Nanobody design against a Bdellovibrionales plasmid maintenance system killer

A glutamate projecting from a helix, with histidine, valine and alanine side chains beside it, marked the site on this target, the plasmid maintenance system killer protein from Bdellovibrionales. Every structure and binding outcome described here came from computational prediction, not measurement.

Target sequence: MIKDFSNKLASDLYHKGSCKGLPRQYWLRAIHLLEVMDAVESFEELKRQGFPPSVRLHPLAGKRKGEWAIDIHKISGWRITFRFEQSEFVDVKVEDYH

Starting nanobody: QVQLVETGGGLVQPGGSLKLSCAASGSGFTEYTYGWYRQAPGKQRELVATMYRSGGTNSEDSVKGRFTISRDNAKNTVYLQMNSLKPEDTAVYYCNAKEQSPSGRRYWGQGTQVTVSS

Here is the predicted structure of the unmutated complex.
């Protein structure tokens, strides 16, 4: 389950169904991905989700090693990032990678 | 809080169909994530299908294409349509409701028996 959010964009999107900063066309996918993250009982269960190929769960490298990302929209660079600690998703945020 | 009651279980032949119902009582029917789980004798309980608050759904690979989760907001009821039933589907089926974080509290029904046998 999700323990916390590290930006308002992700928190508002999950709790209010709306946000500032993410283009509206991506809201439903982003909300669904956050709902899946909160519903799964483990990170292994998240990895086993049958996501479309455009929704790629992957680790980050370099200075962001230890973080994971799920693409909201691969071409635009919008993604959800998080850490997994003590059986919970922490520091969940929505960001534009570019 | 929510209370959940499952109905619709029974004995059915291989290849047959059943539709399970999970009636929810309490407030906030659409505010929960619902799941159907099953447990066969001597095995761990396993997730079968999920209905998210947004209306999105997911199913486990072993039942994908055969089982469909749905809901009726007017009746405060979640359904599991089970088609092409196999003996391996024999189990007690449970409905679950989960509150969103930070609570994450889960509520369970009593279960309904599904038996697939010739």
């Amino acid at each position: 389950m999700i323990k916390d959010f590290s930006n308002k964009l992700a928190s508002d999107l999950y709790h209010k169904g709306s946000c500032k900063g993410l283009p509206r066309q991506y809201w439903l996918r982003a909300i669904h991905l956050l709902e899946v993250m909160d519903a799964v009982e483990s990170f292994e269960e998240l990895k086993r989700q049958g996501f479309p190929p455009s929704v790629r769960l992957h680790p980050l490298a370099g200075k962001r090693k230890g973080e994971w990302a799920i693409d909201i929209h691969k071409i635009s660079g919008w993604r959800i990032t998080f850490r997994f600690e003590q059986s919970e998703f922490v520091d969940v945020k929505v960001e534009d990678y570019h | 809080q929510v209370q959940l009651v499952e109905t619709g279980g029974g004995l059915v032949q291989p290849g047959g169909s059943l539709k399970l119902s999970c009636a929810a009582s309490g407030s906030g029917f659409t505010e929960y994530t619902y799941g159907w789980y099953r447990q066969a004798p001597g095995k761990q309980r396993e997730l079968v299908a999920t209905m998210y608050r947004s209306g999105g759904t997911n199913s486990e690979d072993s039942v994908k294409g055969r089982f469909t989760i749905s809901r009726d907001n007017a009746k405060n009821t979640v359904y599991l349509q089970m088609n092409s039933l196999k003996p391996e589907d024999t189990a007690v089926y449970y409905c679950n409701a989960k509150e969103q974080s930070p609570s994450g509290r889960r509520y369970w029904g009593q279960g309904t028996q599904v038996t697939v046998s010739s």

Residues are numbered sequentially along each chain, not by an antibody scheme. The starting binder's CDR2 loop lay against that glutamate, E35, while CDR3 reached the target's I2, Y14, D38, A39 and E41. Each step edited the parent sequence, meaning the best design up to that point.

Step 1 combined Y52A, S54D and R106Y. The binder's Y52 had rested on target H32, E35, V36 and A39, S54 had hydrogen-bonded to E35, and R106 had engaged E41 and the A39 backbone. The combination was predicted to impair binding and was dropped. No reliable pose emerged. Lost packing, an acid beside E35 and a lost salt bridge were all plausible causes.

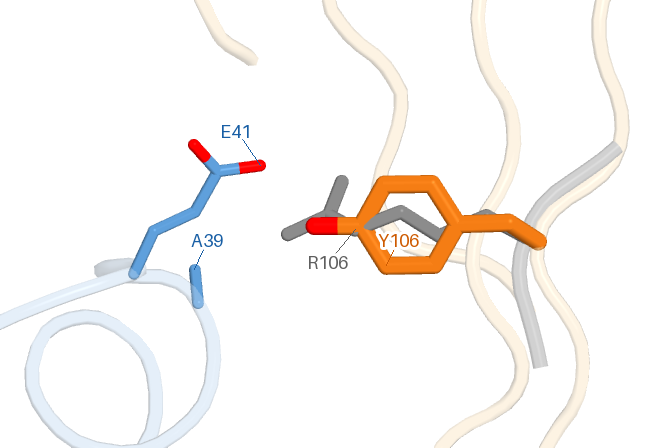
R106Y overlaid on the parent pose, with the old side chain gray, the new one orange and target A39 and E41 blue. Throughout, dashed lines are the polar contacts of just the one model drawn; only those that persist from model to model count as bonds in the text.

In step 2, P102S replaced a CDR3 proline that only grazed target M1. This was predicted to impair binding, so proline stayed. The variant could not be placed with confidence, and with so little contact to lose, the proline may have mattered by restraining the loop.

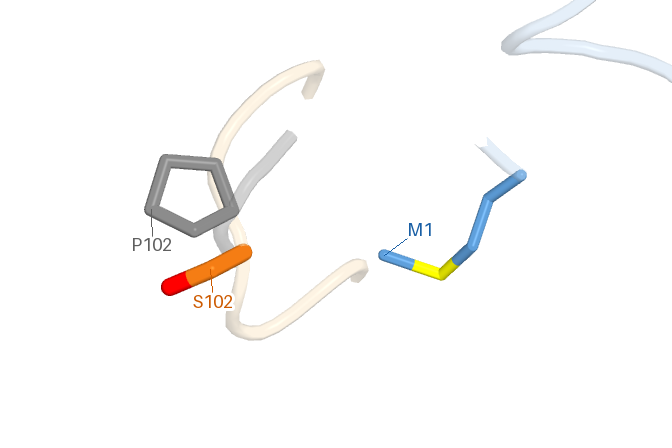
P102S overlaid on the parent pose near target M1.

Step 3 made S101L, removing a serine that hydrogen-bonded to target D38 and the I2 backbone. Leucine was predicted to impair binding and was not kept. Its pose was uncertain, but the loop as it then stood may have been unable to accommodate the longer side chain.

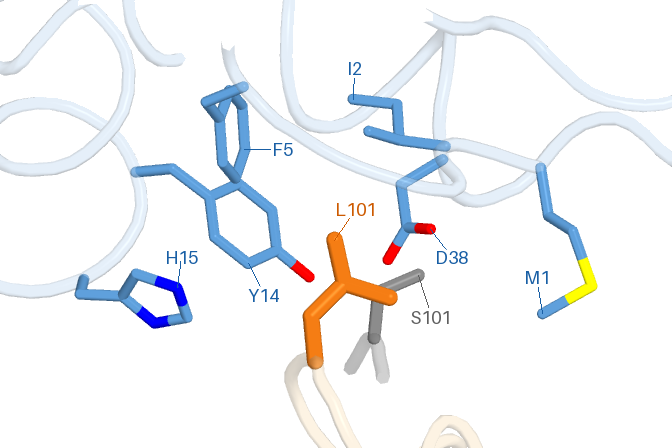
S101L among target M1, I2, F5, Y14, H15 and D38.

Step 4 changed the same serine, the partner of target I2 and D38, with S101V. The edit was predicted to improve binding greatly and entered the parent sequence. The backbones of binder V101 and Q100 now hydrogen-bonded to target Y14, and Q100 also reached E35, although binder R106 lost its salt bridge to E41. Valine branches close to the backbone and may have favored a loop shape that better suited this surface.

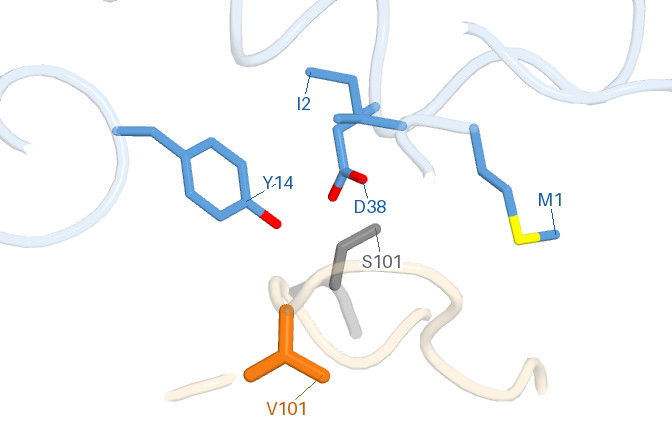
S101V with target M1, I2, Y14 and D38.

Y52N, K98R and Q100N came together in step 5. The tyrosine had covered the target helix, the lysine had met target M1 and D38, and the glutamine had touched Y14 and E35. These edits were predicted to impair binding severely and were discarded. With no dependable pose, their separate effects could not be read.

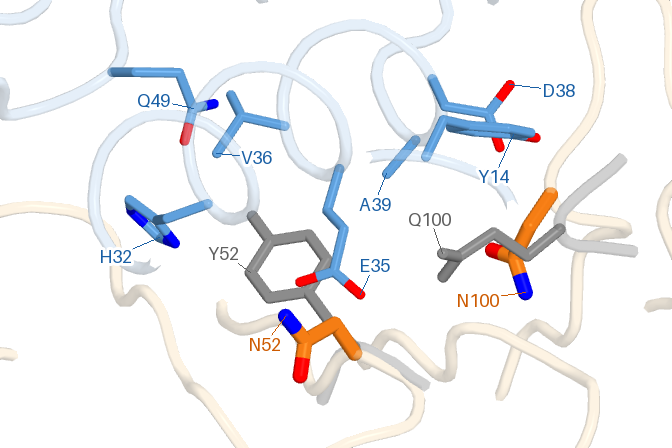
Y52N and Q100N overlaid on the parent pose near target Y14, H32, E35 and D38.

Step 6, V101A, trimmed the valine whose backbone bonded to target Y14. Alanine was predicted to impair binding, and valine remained. A101 sat against target I2 and bonded through its backbone to D38, while binder Q100 lost its hold on E35. This resembled the starting arrangement, supporting the idea that valine had shaped the loop.

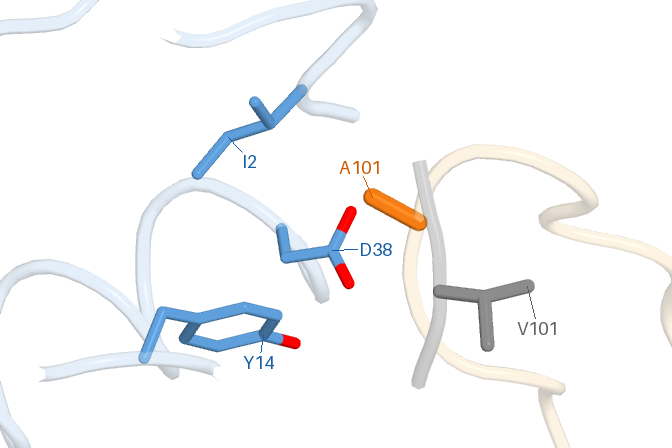
V101A beside target I2, Y14 and D38.

Step 7 applied Y52N alone, taking the ring off target H32, E35, V36 and A39. By itself it was predicted to impair binding sharply, and it was rejected. No trustworthy pose resulted. A small polar amide probably could not cover the helix as an aromatic ring did.

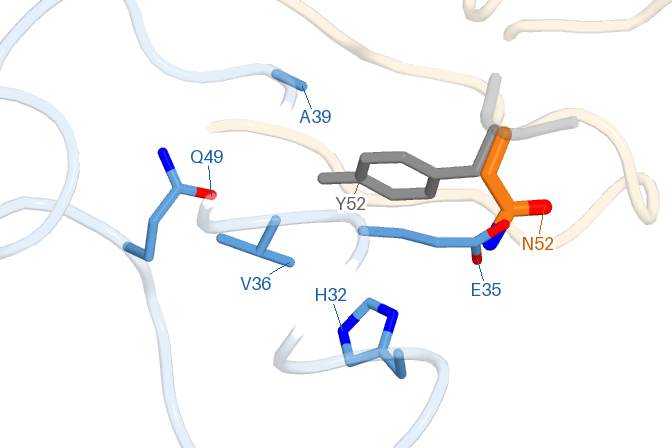
Y52N overlaid on the parent pose against target H32, E35, V36, A39 and Q49.

In step 8, S54F replaced a serine that hydrogen-bonded to target E35 through both side chain and backbone. Phenylalanine was predicted to improve binding and joined the parent sequence. It kept the backbone bond and spread over target K16, G17, I31 and E35, while binder R53 moved its hydrogen bond from the backbone of Y14 to that of H15. The newly buried surface probably outweighed the lost hydroxyl.

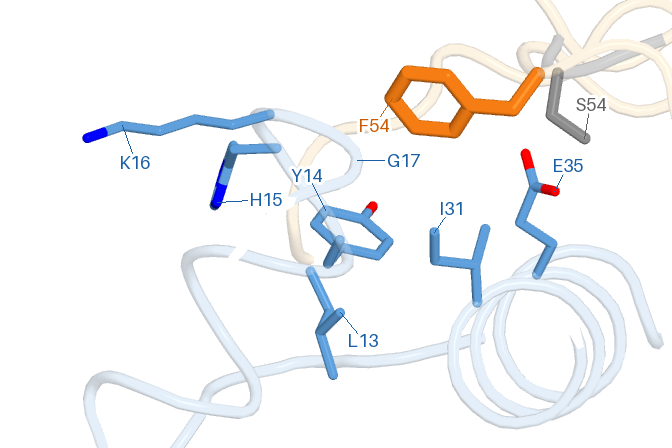
S54F among target Y14, H15, K16, G17, I31 and E35.

Step 9 made P102S in this newer background, where the proline nestled against target K3, F5, Y14 and H15. It was predicted to impair binding heavily and was set aside. The serine found no lasting partner, and binder F54 lost its contacts with target E35. Proline apparently helped to anchor this arrangement of the loop.

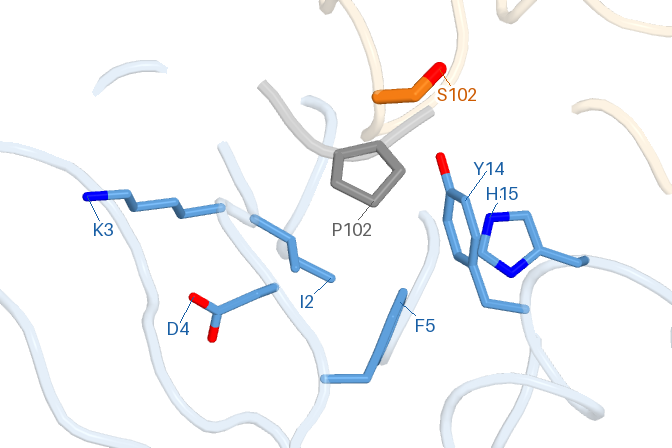
P102S near target K3, F5, Y14 and H15.

Step 10 brought together Y52F, F54L and P102S. The old residues had touched, respectively, the target helix, the patch around G17 and I31, and the surface around F5 and Y14. The set was predicted to impair binding greatly, leaving the parent sequence unchanged. F52 kept the helix contacts except A39, L54 retained only its backbone bond to E35, and S102 made no stable contact. Lost packing at 54 and 102 was a likely cause.

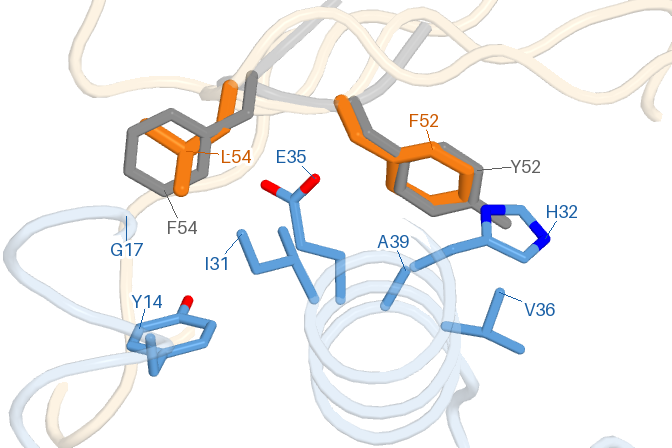
F54L and Y52F with target G17, I31, H32, E35, V36 and A39.

Step 11 introduced F54W, P102R and S103W. F54 had lain by target G17 and I31, P102 by F5 and Y14, and S103 had hydrogen-bonded to E88 and the I2 backbone. Together they were predicted to impair binding severely, and none was retained. The pose was unresolved, though so much added bulk may have crowded the interface.

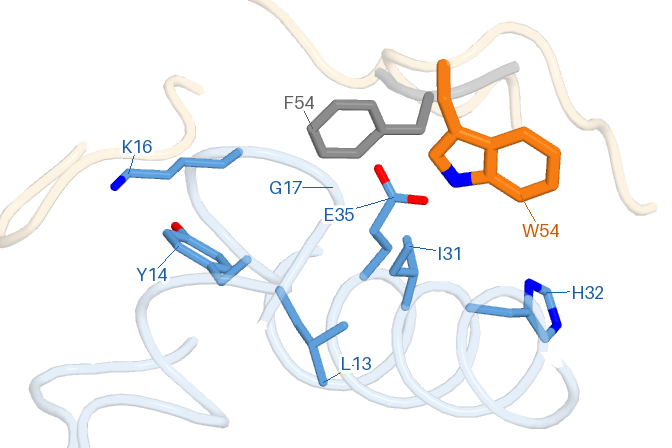
F54W overlaid on the parent pose near target K16, G17, I31 and E35.

With Y52I, step 12 put an aliphatic side chain in place of the ring on target H32, E35, V36 and A39. Isoleucine was predicted to impair binding by a wide margin and was dropped. It touched only E35, and binder R53 and F54 lost their backbone bonds to that glutamate. Hydrophobicity without a broad, flat ring seemed insufficient.

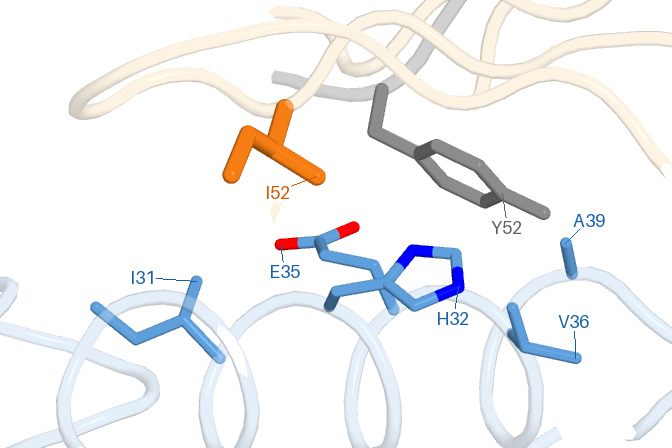
Y52I against target I31, H32, E35, V36 and A39.

Step 13 replaced the same helix-covering tyrosine through Y52R. The change was predicted to impair binding strongly, so tyrosine stayed. Arginine could in principle pair with target E35, but no convincing pose formed. A flexible, charged chain was probably a poor match for the partly nonpolar surface.

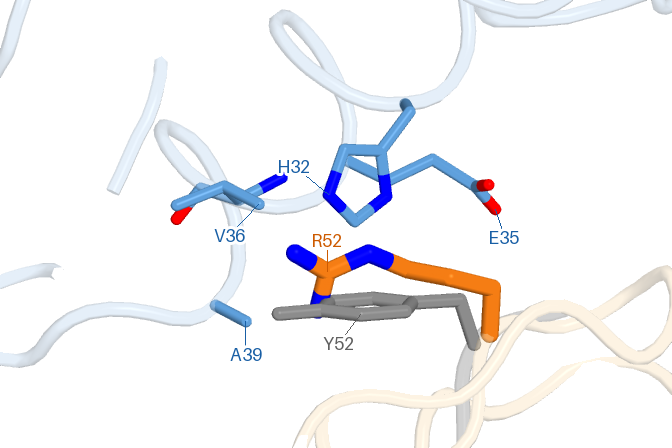
Y52R overlaid on the parent pose against target H32, E35, V36 and A39.

Step 14 combined Y52F, V101L and P102S. Y52 had covered the target helix, V101 had bonded through its backbone to target Y14, and P102 had met K3, F5, Y14 and H15. The combination was predicted to improve binding and became the parent sequence. The pose shifted. L101 settled against target I2, F5 and Y14, with a backbone bond to D38, while S102 touched M1 and hydrogen-bonded to E88 and the I2 backbone. F52 stayed on the helix, and F54 let go of E35. Leucine at 101 and serine at 102 had each fared poorly before, so they may have depended on one another, with removal of the proline freeing the loop to seat the leucine. The contribution of Y52F was not isolated.

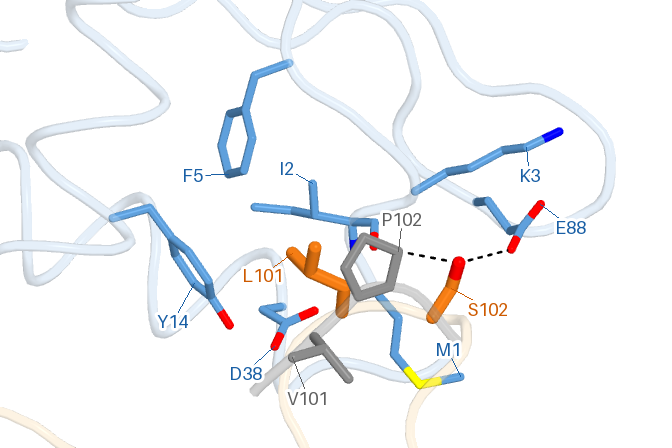
P102S and V101L, with the old binder overlaid on the new pose, near target M1, I2, F5, Y14, D38 and E88.

In step 15, N58T changed an asparagine that merely brushed target H32, V36 and Q49. Predicted binding was essentially unchanged, and the edit was not adopted. Threonine only skimmed H32 and V36, consistent with a peripheral position.

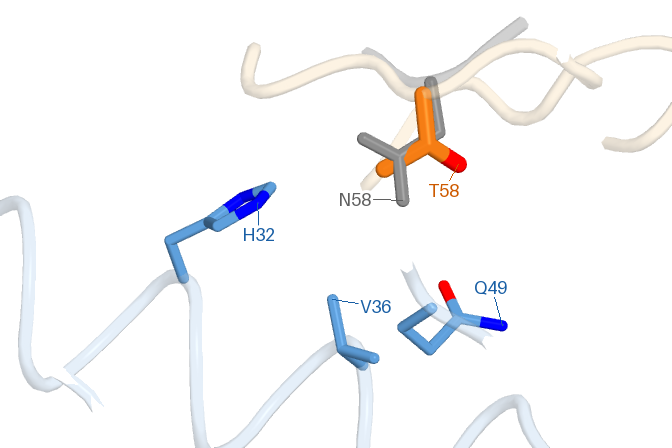
N58T near target H32, V36 and Q49.

Step 16 comprised F54W, K98N and S102N. F54 had covered target K16, G17 and I31, K98 had touched M1 and paired with D38, and S102 had bonded to I2 and E88. The edits were predicted to impair binding drastically and were discarded. No reliable pose was available to distinguish an oversized ring from a lost salt bridge or disrupted hydrogen bonds.

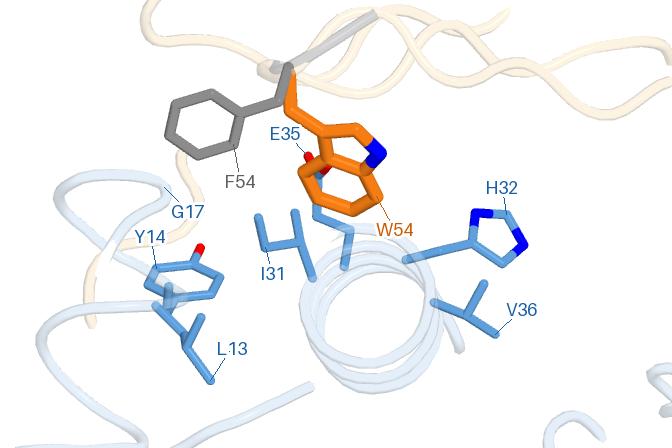
F54W overlaid on the parent pose near target G17, I31, H32 and E35.

Step 17, Q100W, replaced a glutamine that leaned on target Y14 and hydrogen-bonded to H15. Tryptophan was predicted to impair binding greatly, so glutamine remained. The ring touched both residues but lacked the hydrogen bond, and binder S102 lost its contact with target M1 and a bond to I2. The extra bulk may have displaced the neighboring part of the loop.

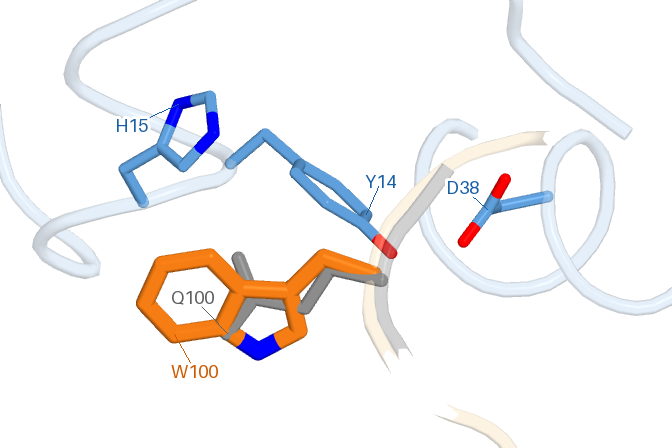
Q100W beside target Y14, H15 and D38.

Step 18 made L101V, shortening the leucine that lay against target I2, F5 and Y14. This was predicted to impair binding sharply, and leucine was kept. Valine still touched those residues but lacked the backbone bond to D38, and binder S102 lost its backbone pairing with target I2. Leucine's reach therefore seemed necessary beside S102, whereas valine had suited the loop containing proline.

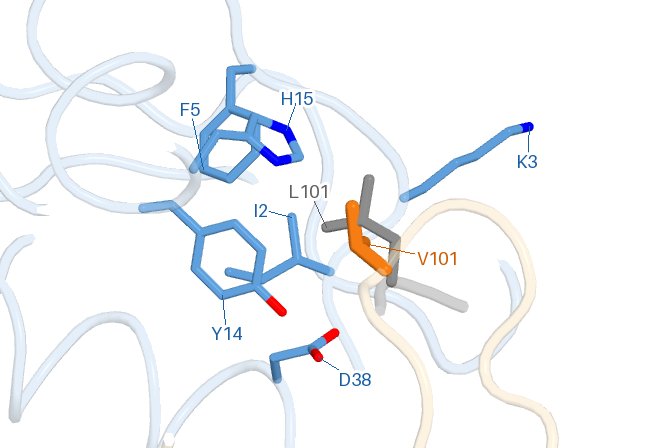
L101V among target I2, F5, Y14 and D38.

The best design overall came from step 14. It carried Y52F, S54F, S101L and P102S, which together were predicted to improve binding greatly over the start, with a confidently modelled interface.

Final nanobody: QVQLVETGGGLVQPGGSLKLSCAASGSGFTEYTYGWYRQAPGKQRELVATMFRFGGTNSEDSVKGRFTISRDNAKNTVYLQMNSLKPEDTAVYYCNAKEQLSSGRRYWGQGTQVTVSS

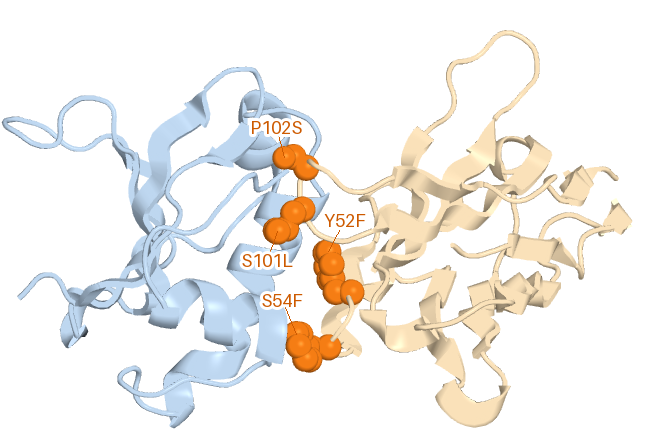
The whole final complex, with the target pale blue, the binder pale orange and side chains that differ from the start as orange spheres.

For this target, the predictions favored an aromatic ring, tyrosine or phenylalanine, at binder position 52 over target H32, E35 and V36, and phenylalanine at 54 against K16, G17 and I31. In CDR3 they favored choosing 101 and 102 as a pair. Valine suited proline, while the best design used leucine against target I2, F5 and Y14, followed by a serine bonding to I2 and E88. Binder Q100 supplied a polar partner for target H15. Binder R53, K98 and R106 matched the target's acidic E35, D38 and E41, although none of those basic residues was edited alone. The predictions argued against nonaromatic residues at 52, tryptophan at 100 and changing only half of a matched pair at 101 and 102. Leucine and tryptophan at 54 also looked unpromising, but were seen only alongside other edits.